The target is Immunity protein 50 from Bacillota, or possibly one domain of it. Its binding site takes in two strands and the loops beside them, mixing hydrophobic and charged side chains.

Target sequence: MWHESLDKNVFISNLYNEIPELKNVRIAQIKIVDEGDRVTLVFDMPYFADKPPKKWIDAGYNTTIVYLDFFDIREINLKTVNNRYKGNIQITKDTDSTFTIFVTGSVEAKIKAGIGMIQSIEGYCNQLE

Starting design, an 87-residue minibinder: MIIFKEKIYYKFRSGKYVRLEVEIYEDGSVSLAIKQIKKEDVPPNYVELEEDEPPIVINQSKDPKNRKKLAKQLLDSVKKLKKKQKN

A model of the two together, with the target as the first chain:
Amino acid sequence: MWHESLDKNVFISNLYNEIPELKNVRIAQIKIVDEGDRVTLVFDMPYFADKPPKKWIDAGYNTTIVYLDFFDIREINLKTVNNRYKGNIQITKDTDSTFTIFVTGSVEAKIKAGIGMIQSIEGYCNQLE
Amino acid sequence: MIIFKEKIYYKFRSGKYVRLEVEIYEDGSVSLAIKQIKKEDVPPNYVELEEDEPPIVINQSKDPKNRKKLAKQLLDSVKKLKKKQKN
């Protein structure tokens, strides 16, 4: 599963009975930061947490959003697709321990990085559904 | 079709040398490639990123007007970086 090779992967396992594949998800943002060696990939999970923290329930959240950070960037190839709003994300760790991230759909991308982690997982209210 | 195309060489803050290639299309779509390259392959007019330089951000939007606005923001950022390079 996509989360298994990423650093800081325990919390998402606590939120879901089974962590879903990242198919047909809203890809909110891809950020390349000015330190040069970091890409943040921001997307909604396919559905809200099965076991949300009490704070999320009290806030009335209906959507889980994930911030992935990749460091030691080796390569980025990316093209946006105007007529799509959702996409698919595949994350693999190669035999040389390099991450390869493929994105298809609303963004067509290939990213290669040396380090990958789940930076944060948040809840929010999505009213555009 | 492509309405804007640029190639910029710069140095990441980590010390890596990179080549940035940007293409912007008539319909507001963008294509971006960043690849690490060797120092000997960098022309002498490369751009060194400052700590305060804004990041390159790709946002997704359902609104066609907003998609074109975001592409224009990227175009402006790339032109700004290119102006720092001299022949």
């Amino acid at each position: 599963m996509w989360h298994e090779s990423l650093d800081k992967n325990v919390f998402i396992s606590n939120l879901y009975n089974e962590i879903p594949e990242l198919k047909n998800v809203r890809i909110a943002q891809i950020k390349i930061v000015d330190e040069g060696d970091r890409v943040t990939l921001v997307f909604d999970m396919p559905y809200f947490a099965d076991k949300p923290p009490k704070k999320w329930i009290d806030a009335g959240y209906n959507t889980t959003i994930v911030y992935l950070d990749f460091f030691d960037i080796r390569e980025i190839n990316l093209k946006t697709v105007n007529n799509r709003y959702k996409g698919n994300i595949q994350i693999t760790k190669d035999t040389d321990s390099t991450f390869t991230i493929f994105v298809t759909g609303s963004v067509e991308a290939k990213i290669k990085a040396g380090i990958g982690m789940i930076q944060s997982i948040e809840g929010y209210c999505n009213q555009l559904e | 079709m492509i309405i804007f195309k640029e190639k910029i060489y710069y140095k990441f803050r980590s010390g890596k040398y990179v080549r940035l290639e940007v293409e912007i299309y008539e319909d507001g779509s963008v294509s971006l490639a960043i690849k690490q390259i060797k120092k000997e392959d960098v022309p002498p007019n490369y751009v060194e990123l400052e700590e305060d330089e804004p990041p390159i951000v790709i946002n997704q939007s359902k609104d066609p007007k907003n998609r074109k606005k975001l592409a224009k923001q990227l175009l402006d950022s790339v032109k700004k970086l290119k102006k720092k390079q001299k022949n």

The binder's third strand pairs with the target backbone between Arg74 and Thr80, and its fourth with the stretch from target Ala28 to Ile32. Every structure and binding effect here is computed rather than measured.

All substitutions are in the binder. Each variant is built on and compared with the template, the best design so far, and replaces it only by doing better.

## Variant 1: Gln60

Gln60 packs against target Ile27 and Val107 and hydrogen-bonds to the backbone at Ala28 and Ser106. Does the binder attach better after Gln60→Tyr?

Prediction: No, it attaches less well. The variant cannot be placed reliably, so the cause is uncertain, but a ring may be a poor stand-in for glutamine's flexible, hydrogen-bonding side chain.

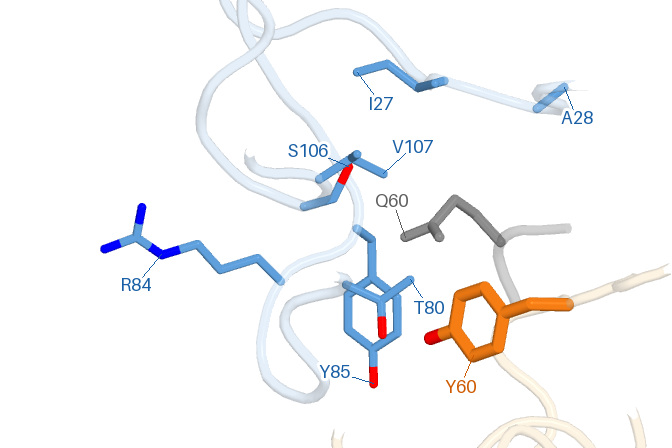
Gln60→Tyr overlaid on the template's pose near target Ile27, Ala28, Ser106 and Val107, with the old side chain gray, the new one orange and target residues blue. In every panel, a dashed line is a polar contact in that particular model; the text counts only contacts that most of the models share.

## Variant 2: Ser31

Ser31, in the third strand, rests against target Lys79. Should Ser31→Ile be avoided?

Prediction: No, it boosts binding and joins the template. Ile31 touches the same lysine, while binder Tyr25 lets go of it. A β-branched side chain probably steadies the strand and better covers lysine's hydrocarbon stem.

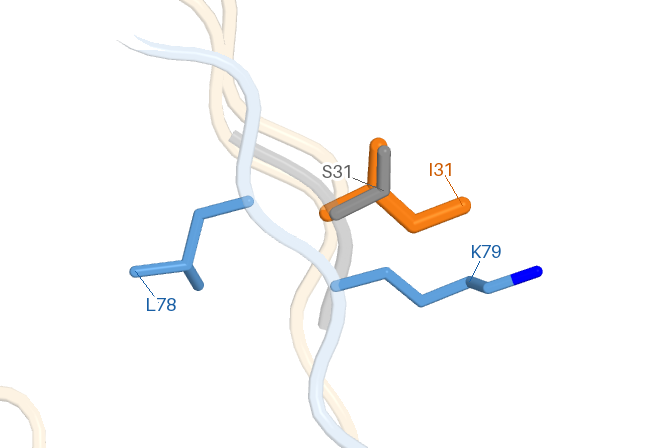
Ser31→Ile beside target Leu78 and Lys79.

## Variant 3: Phe12

Phe12, in the first strand, lies against target Glu35, Gly36 and Asp37. Before we order Phe12→Arg, does it hurt binding?

Prediction: No, it helps, and we keep it. Arg12 forms a salt bridge with target Asp37 and hydrogen-bonds to the backbone at Glu35, Gly36 and Ile73. Although a few contacts fade elsewhere, a positive charge seems to suit this acidic patch better than a nonpolar ring.

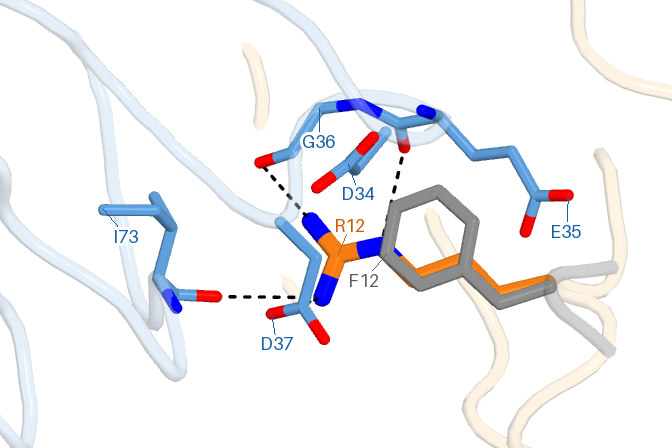
Phe12→Arg among target Glu35, Gly36, Asp37 and Ile73.

## Variant 4: Asn59

Asn59, in the fourth strand, hydrogen-bonds to target Gln29. Does Asn59→His improve attachment?

Prediction: No, it is about as before, so Asn59 stays. Histidine bonds to the backbone of target Ala28 instead, apparently an even trade.

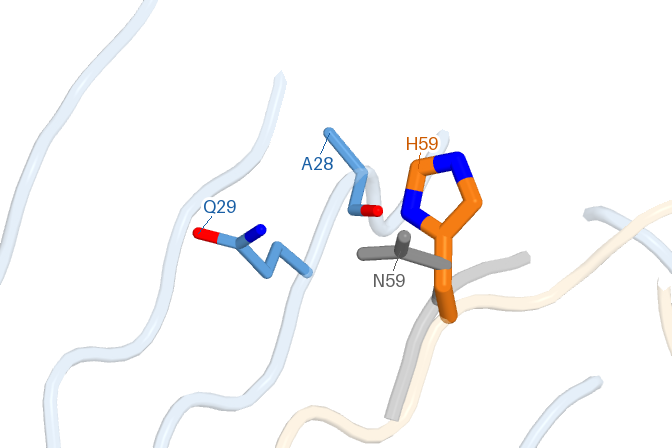
Asn59→His near target Ala28 and Gln29.

## Variant 5: Ile31, Ile34, Gln36 and Ile58

These strand residues pack against target Lys79, Ile76, Arg74 and Leu78, respectively. Should we avoid Ile31→Arg + Ile34→Leu + Gln36→Glu + Ile58→Thr?

Prediction: Yes, binding drops sharply, and no dependable pose emerges. Arginine beside a target lysine and polar threonine against a leucine are both plausible problems, but we cannot separate their effects from the rest.

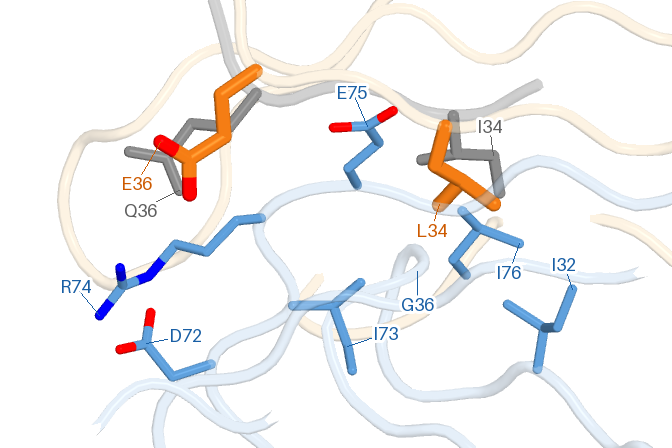
Ile34→Leu + Gln36→Glu overlaid on the template's pose near target Ile32, Arg74 and Ile76.

## Variant 6: Val18 and Asn59

Val18 has no lasting target contact, and Asn59 bonds to target Gln29. Would Val18→Lys + Asn59→Tyr hurt binding?

Prediction: No, the pair helps, and both carry forward. Lys18 forms a salt bridge with target Asp37 and bonds to the Ile73 backbone. Tyr59 packs against target Ile27, Ile30, Ser106 and Val107, hydrogen-bonding to Ser106 and pairing backbones with Ile30. The gain could come from charge matching, hydrophobic burial or both.

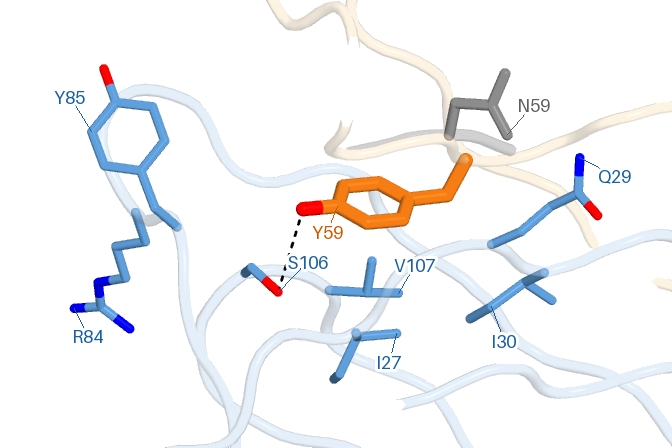
Asn59→Tyr among target Ile27, Ile30, Ser106 and Val107.

## Variant 7: Ile34

Ile34 packs against target Ile32 and Ile76 and pairs with the Ile76 backbone. Does the binder hold on better with Ile34→Pro?

Prediction: No, it attaches far less well, with no trustworthy pose. Proline lacks a backbone NH and distorts strands, so it probably breaks the pairing.

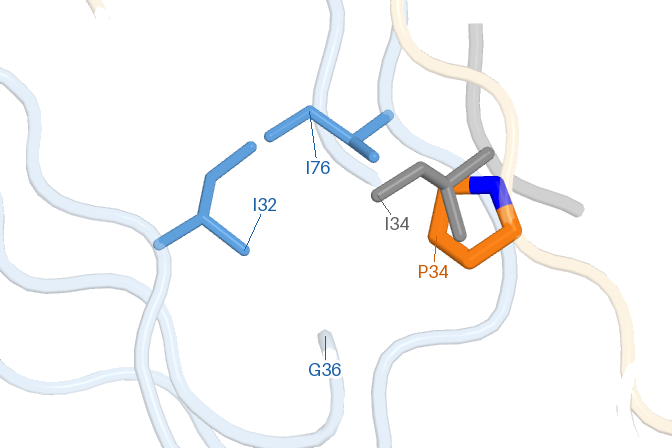
Ile34→Pro near target Ile32, Gly36 and Ile76.

## Variant 8: Pro55

Pro55, just before the fourth strand, touches target Lys31. Is Pro55→Ile one to avoid?

Prediction: Yes, binding drops. Ile55 reaches target Val33 as well, but binder Tyr59 loses target Ser106, and binder Ile34 loses target Ile32. Proline's rigidity may help position the strand that follows.

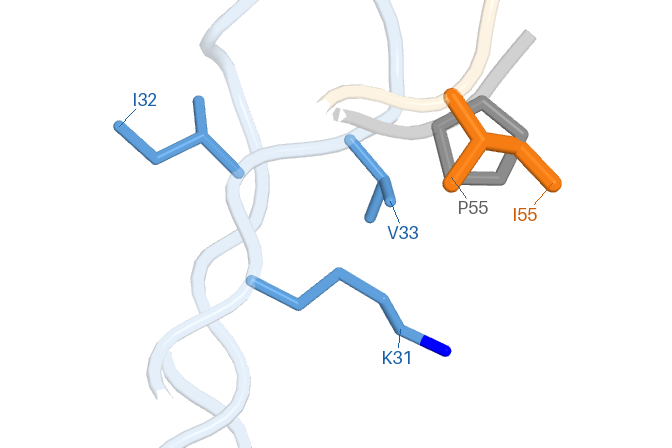
Pro55→Ile beside target Lys31 and Val33.

## Variant 9: Asp52, Ile58, Ser61 and Asn66

Asp52 sits near the like charge of target Glu35, and Ile58 packs against target Ile32 and Leu78. Ser61 bonds to the target backbone at Ile27 and Ala28, while Asn66 has no steady partner. Does Asp52→Pro + Ile58→Val + Ser61→Ala + Asn66→Phe harm binding?

Prediction: No, it helps, and this becomes the template. Val58 adds packing against target Ile30, Ala61 keeps the Ala28 bond, and Phe66 grazes target Val81. Pro52 removes the charge conflict, and binder Arg13 gains a salt bridge with target Glu35. Less repulsion and a snugger fit are plausible reasons, though neither is tested alone.

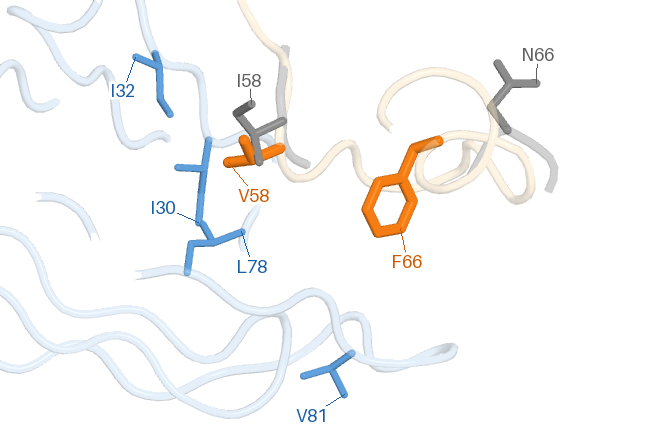
Ile58→Val + Asn66→Phe with target Ile30, Ile32, Leu78 and Val81.

## Variant 10: Tyr10 and Val57

Tyr10 packs against target Glu35 and bonds to its backbone, while Val57 only brushes target Gln29 through Lys31. Does Tyr10→Glu + Val57→Tyr give better attachment?

Prediction: No, attachment weakens. Tyr57 settles against target Gln29 and Lys31, but Glu10 makes no stable contact, and binder Arg12 loses target Asp34. Trading a well-placed ring for an acid near an acidic loop may outweigh the new packing.

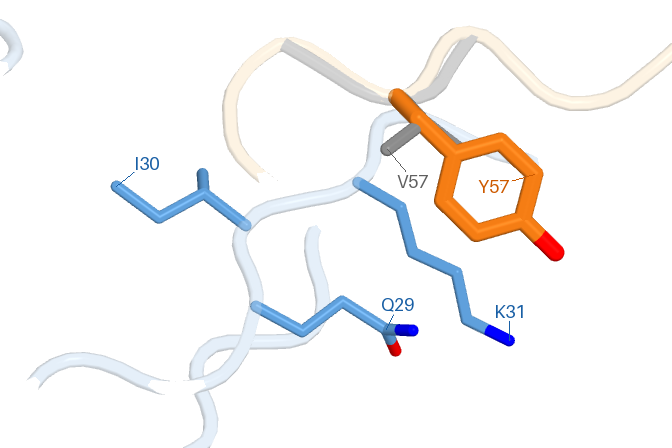
Val57→Tyr beside target Gln29, Ile30 and Lys31.

## Variant 11: Lys18, Tyr59, Ala61 and Phe66

Lys18 pairs with target Asp37, and Tyr59 fills the patch around target Ile27 and Val107. Ala61 rests on target Ala28, and Phe66 skims Val81. Should we steer clear of Lys18→Arg + Tyr59→Leu + Ala61→Phe + Phe66→Tyr?

Prediction: Yes, binding drops steeply. Arg18 keeps the salt bridge and Tyr66 reaches target Asn82, but Leu59 retains only target Ile30, with Phe61 taking over the patch. Binder Arg13 also loses target Glu35. A ring arriving from position 61 may not make up for Tyr59, though the blame could be shared.

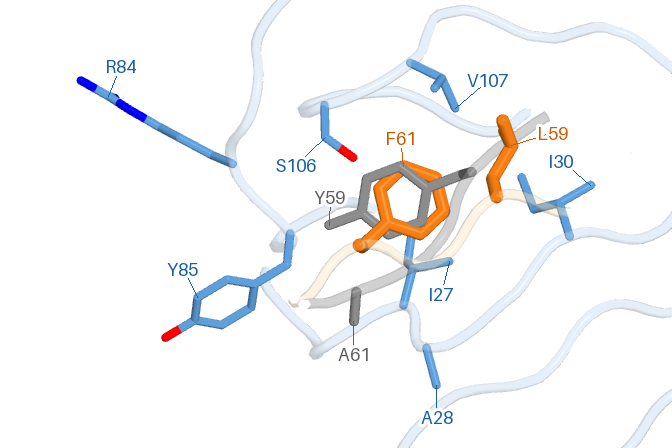
Tyr59→Leu + Ala61→Phe among target Ile27, Ile30, Tyr85 and Val107.

## Variant 12: Ile31, Lys35, Val58 and Gln60

Ile31 packs against target Lys79, and Lys35 grazes target Arg74 and Glu75. Val58 meets target Ile30, Ile32 and Leu78, while Gln60 now bonds to target Gln29. Would ordering Ile31→Ser + Lys35→Arg + Val58→Ile + Gln60→Tyr cost us binding?

Prediction: Yes, binding suffers. Arg35 and Ile58 keep their predecessors' contacts, but Ser31 only skims target Lys79, and Tyr60 loses the hydrogen bond. Both losses fit the earlier single substitutions at these positions.

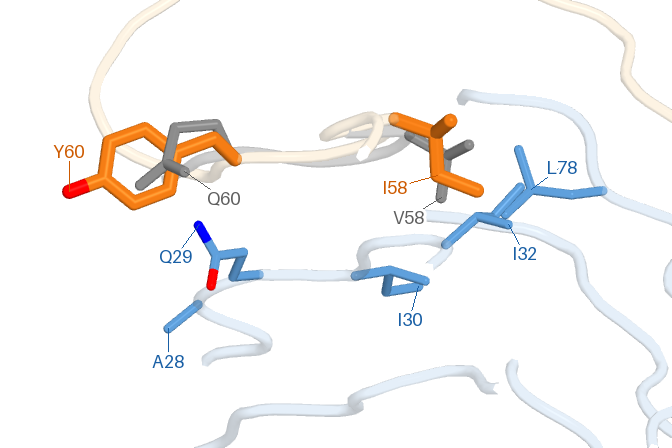
Val58→Ile + Gln60→Tyr beside target Gln29, Ile30, Ile32 and Leu78.

## Variant 13: Lys18, Ala33, Leu49 and Ile56

Lys18 pairs with target Asp37, and Ala33 lightly touches target Ile76 and Asn77. Leu49 rests on target Glu35, and Ile56 bonds to the target backbone at Ile32. Is attachment better after Lys18→Leu + Ala33→Gln + Leu49→Arg + Ile56→Tyr?

Prediction: No, it is weaker. Gln33 bonds to target Asn77, Arg49 pairs with Glu35, and Tyr56 packs against Ile32. However, Leu18 gives up the Asp37 salt bridge, and binder Arg12 and Arg13 lose contacts with the acidic loop, which may matter more.

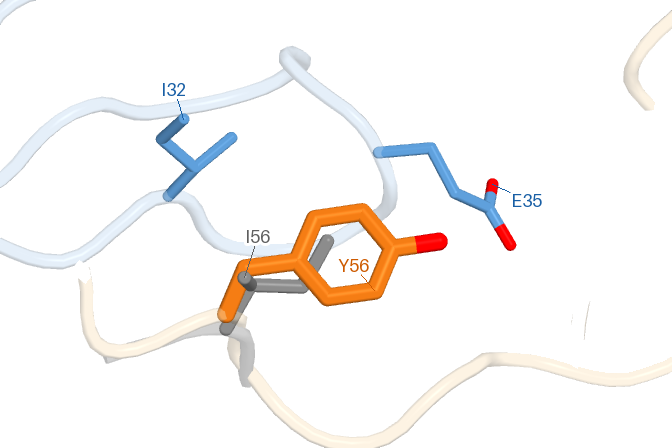
Ile56→Tyr near target Ile32 and Glu35.

## Variant 14: Lys16, Leu49, Val57 and Phe66

Lys16 forms salt bridges with target Asp37 and Asp72, and Leu49 touches target Glu35. Val57 and Phe66 make only glancing contacts. Should Lys16→Asn + Leu49→Tyr + Val57→Arg + Phe66→Tyr be avoided?

Prediction: Yes, binding falls a long way. Tyr49 still touches target Glu35, but Asn16 and Tyr66 find no steady partner, and Arg57 lands beside the positive target Lys31. Lost attraction and added repulsion probably combine.

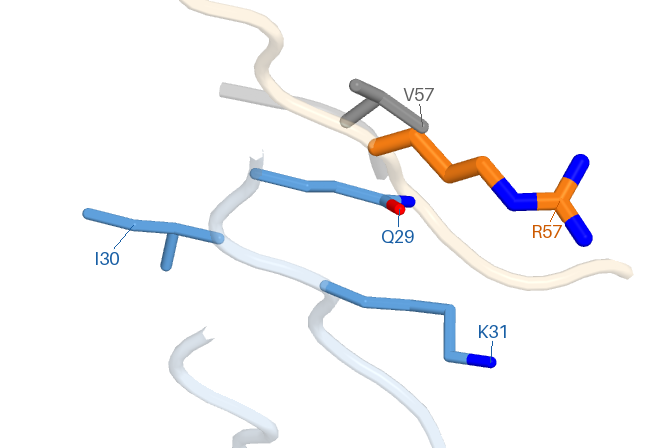
Val57→Arg beside target Gln29 and Lys31.

## Variant 15: Leu32, Pro55, Ile56 and Val57

Leu32 and Ile56 pair with the target backbone at Leu78 and Ile32, respectively. Pro55 now rests on target Val33, and Val57 brushes target Gln29 through Lys31. Does Leu32→Lys + Pro55→Val + Ile56→Leu + Val57→Thr hurt binding?

Prediction: Yes, severely. Val55 and Thr57 keep similar contacts, but Leu56 loses its backbone bond. Lys32 stays paired while bringing a charge against hydrophobic target Ile32. A loosened strand and a partly buried charge are likely contributors.

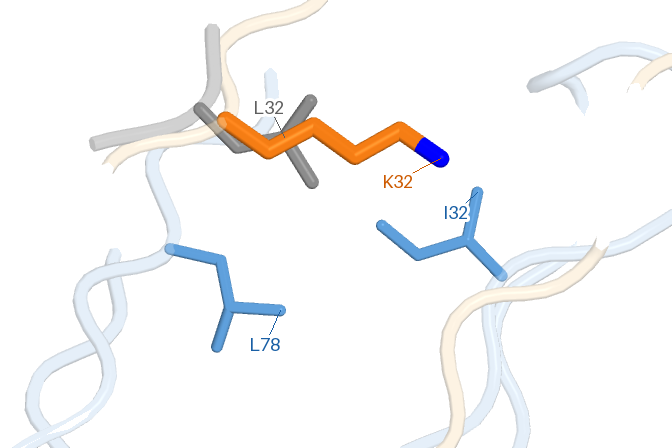
Leu32→Lys between target Ile32 and Leu78.

## Variant 16: Val30, Leu32, Glu51 and Val58

Val30 and Leu32 pair with the target backbone at Thr80 and Leu78, and Glu51 grazes target Glu35. Val58 pairs with target Ile30 amid hydrophobic neighbors. Does the binder attach better with Val30→Ile + Leu32→Gln + Glu51→Arg + Val58→Trp?

Prediction: No, far less well. The first three keep similar contacts, but Trp58 loses the backbone bond and spreads toward target Thr80 and Val107. Binder Arg13 also leaves target Glu35. Tryptophan may push the strands apart, and polar Gln32 may suit its surroundings poorly.

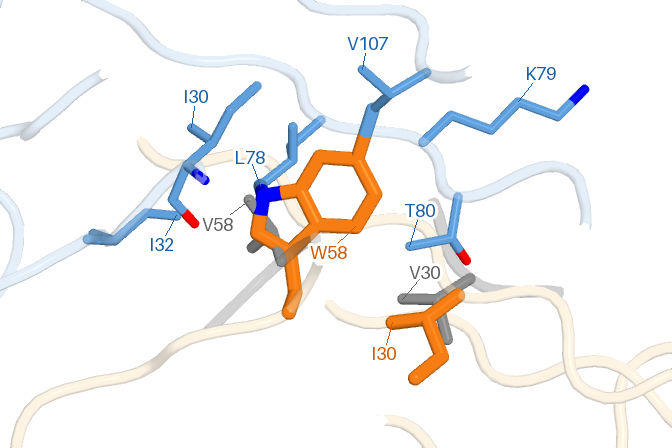
Val30→Ile + Val58→Trp near target Ile30, Leu78, Thr80 and Val107.

## Variant 17: Ile31

Ile31 lies against target Lys79. Is there reason to avoid Ile31→Val?

Prediction: Not necessarily; it is neutral, and the template keeps isoleucine. Valine holds the same contact, suggesting that β-branching and nonpolar character matter more than the extra carbon.

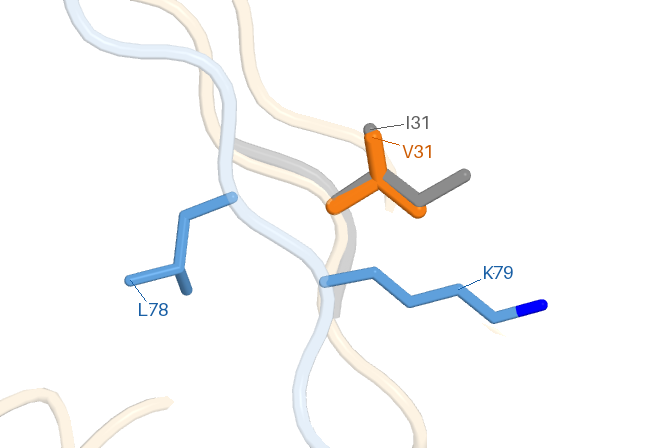
Ile31→Val beside target Leu78 and Lys79.

## Variant 18: Tyr10 and Glu53

Both residues pack against target Glu35, and Tyr10 also bonds to its backbone. Before ordering Tyr10→Gln + Glu53→Asp, should we expect it to hurt binding?

Prediction: Yes, binding suffers. Gln10 has no steady contact, and the shorter Asp53 hardly reaches target Glu35. Binder Arg12, Lys16 and Lys18 also lose some contacts, hinting that Tyr10 helps hold this basic cluster against the target.

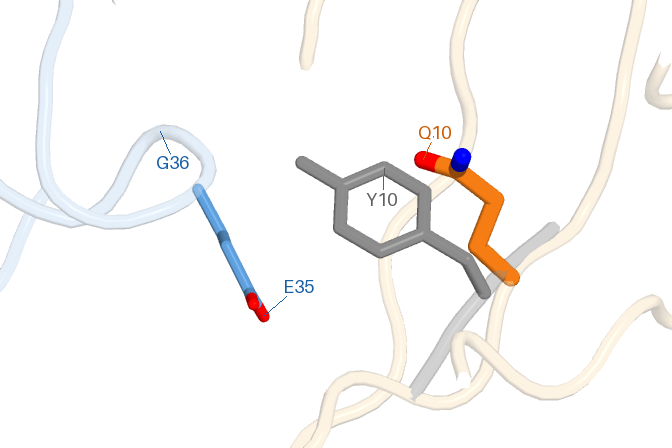
Tyr10→Gln near target Glu35 and Gly36.

## Variant 19: Lys16, Leu32, Tyr59 and Leu70

Lys16 bridges target Asp37 and Asp72, and Leu32 pairs with target Leu78. Tyr59 covers the patch around target Ile27, while Leu70 grazes target Thr80. Does Lys16→Glu + Leu32→Arg + Tyr59→Val + Leu70→Phe improve attachment?

Prediction: No, it attaches much less well, and its pose is uncertain. An acid facing aspartates, a charge among hydrophobic residues and the missing tyrosine ring could each contribute.

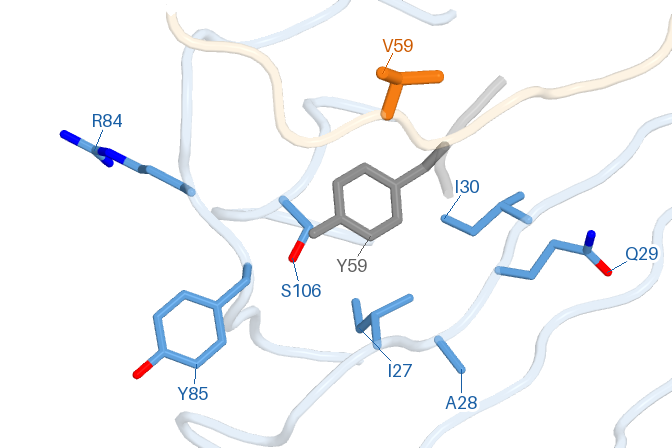
Tyr59→Val overlaid on the template's pose near target Ile27, Ile30, Arg84 and Ser106.

## The final design

The best design is variant 9, carrying Phe12→Arg + Val18→Lys + Ser31→Ile + Asp52→Pro + Ile58→Val + Asn59→Tyr + Ser61→Ala + Asn66→Phe. It is predicted to bind far better than the starting design, with a confidently modelled interface.

Final sequence: MIIFKEKIYYKRRSGKYKRLEVEIYEDGSVILAIKQIKKEDVPPNYVELEEPEPPIVVYQAKDPKFRKKLAKQLLDSVKKLKKKQKN

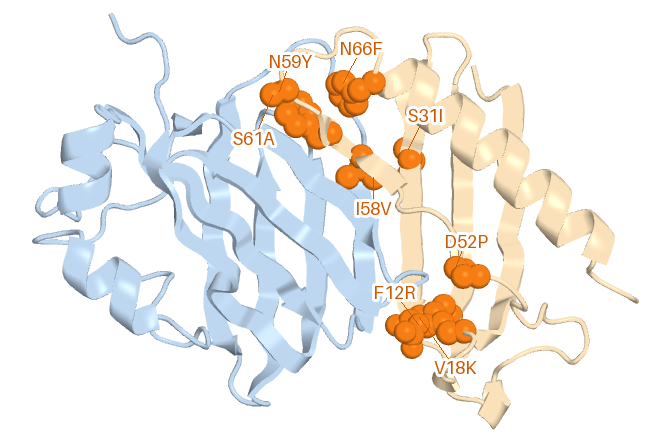
The final complex, with the target pale blue, the binder pale orange and side chains that differ from the start shown as orange spheres.

## What this target wants

The predictions favor intact backbone pairing along both target strands, through binder positions 30, 32, 34 and 36 on one side and 56, 58, 59 and 61 on the other. Position 31 does best with isoleucine or valine against target Lys79. Grouped substitutions suggest keeping Leu32, Ile34 and Val58 hydrophobic and modest in size.

Facing target Asp34, Glu35, Asp37 and Asp72, the predictions favor positive side chains: Arg12, Arg13, Lys16 and Lys18, with Tyr10 alongside. At the patch formed by target Ile27, Ile30, Ser106 and Val107, they favor Tyr59, with a small residue at 61. Only Arg12 among these is tested alone. Pro55 and Gln60 each do better than the replacement tried singly.

The predictions argue against proline at 34 and, more tentatively, against charged or polar residues at 32, tryptophan at 58, acids facing the acidic patch, and arginine beside target Lys31 or Lys79. Several variants add contacts and still lose predicted binding, so a new contact deserves weighing against whatever it displaces.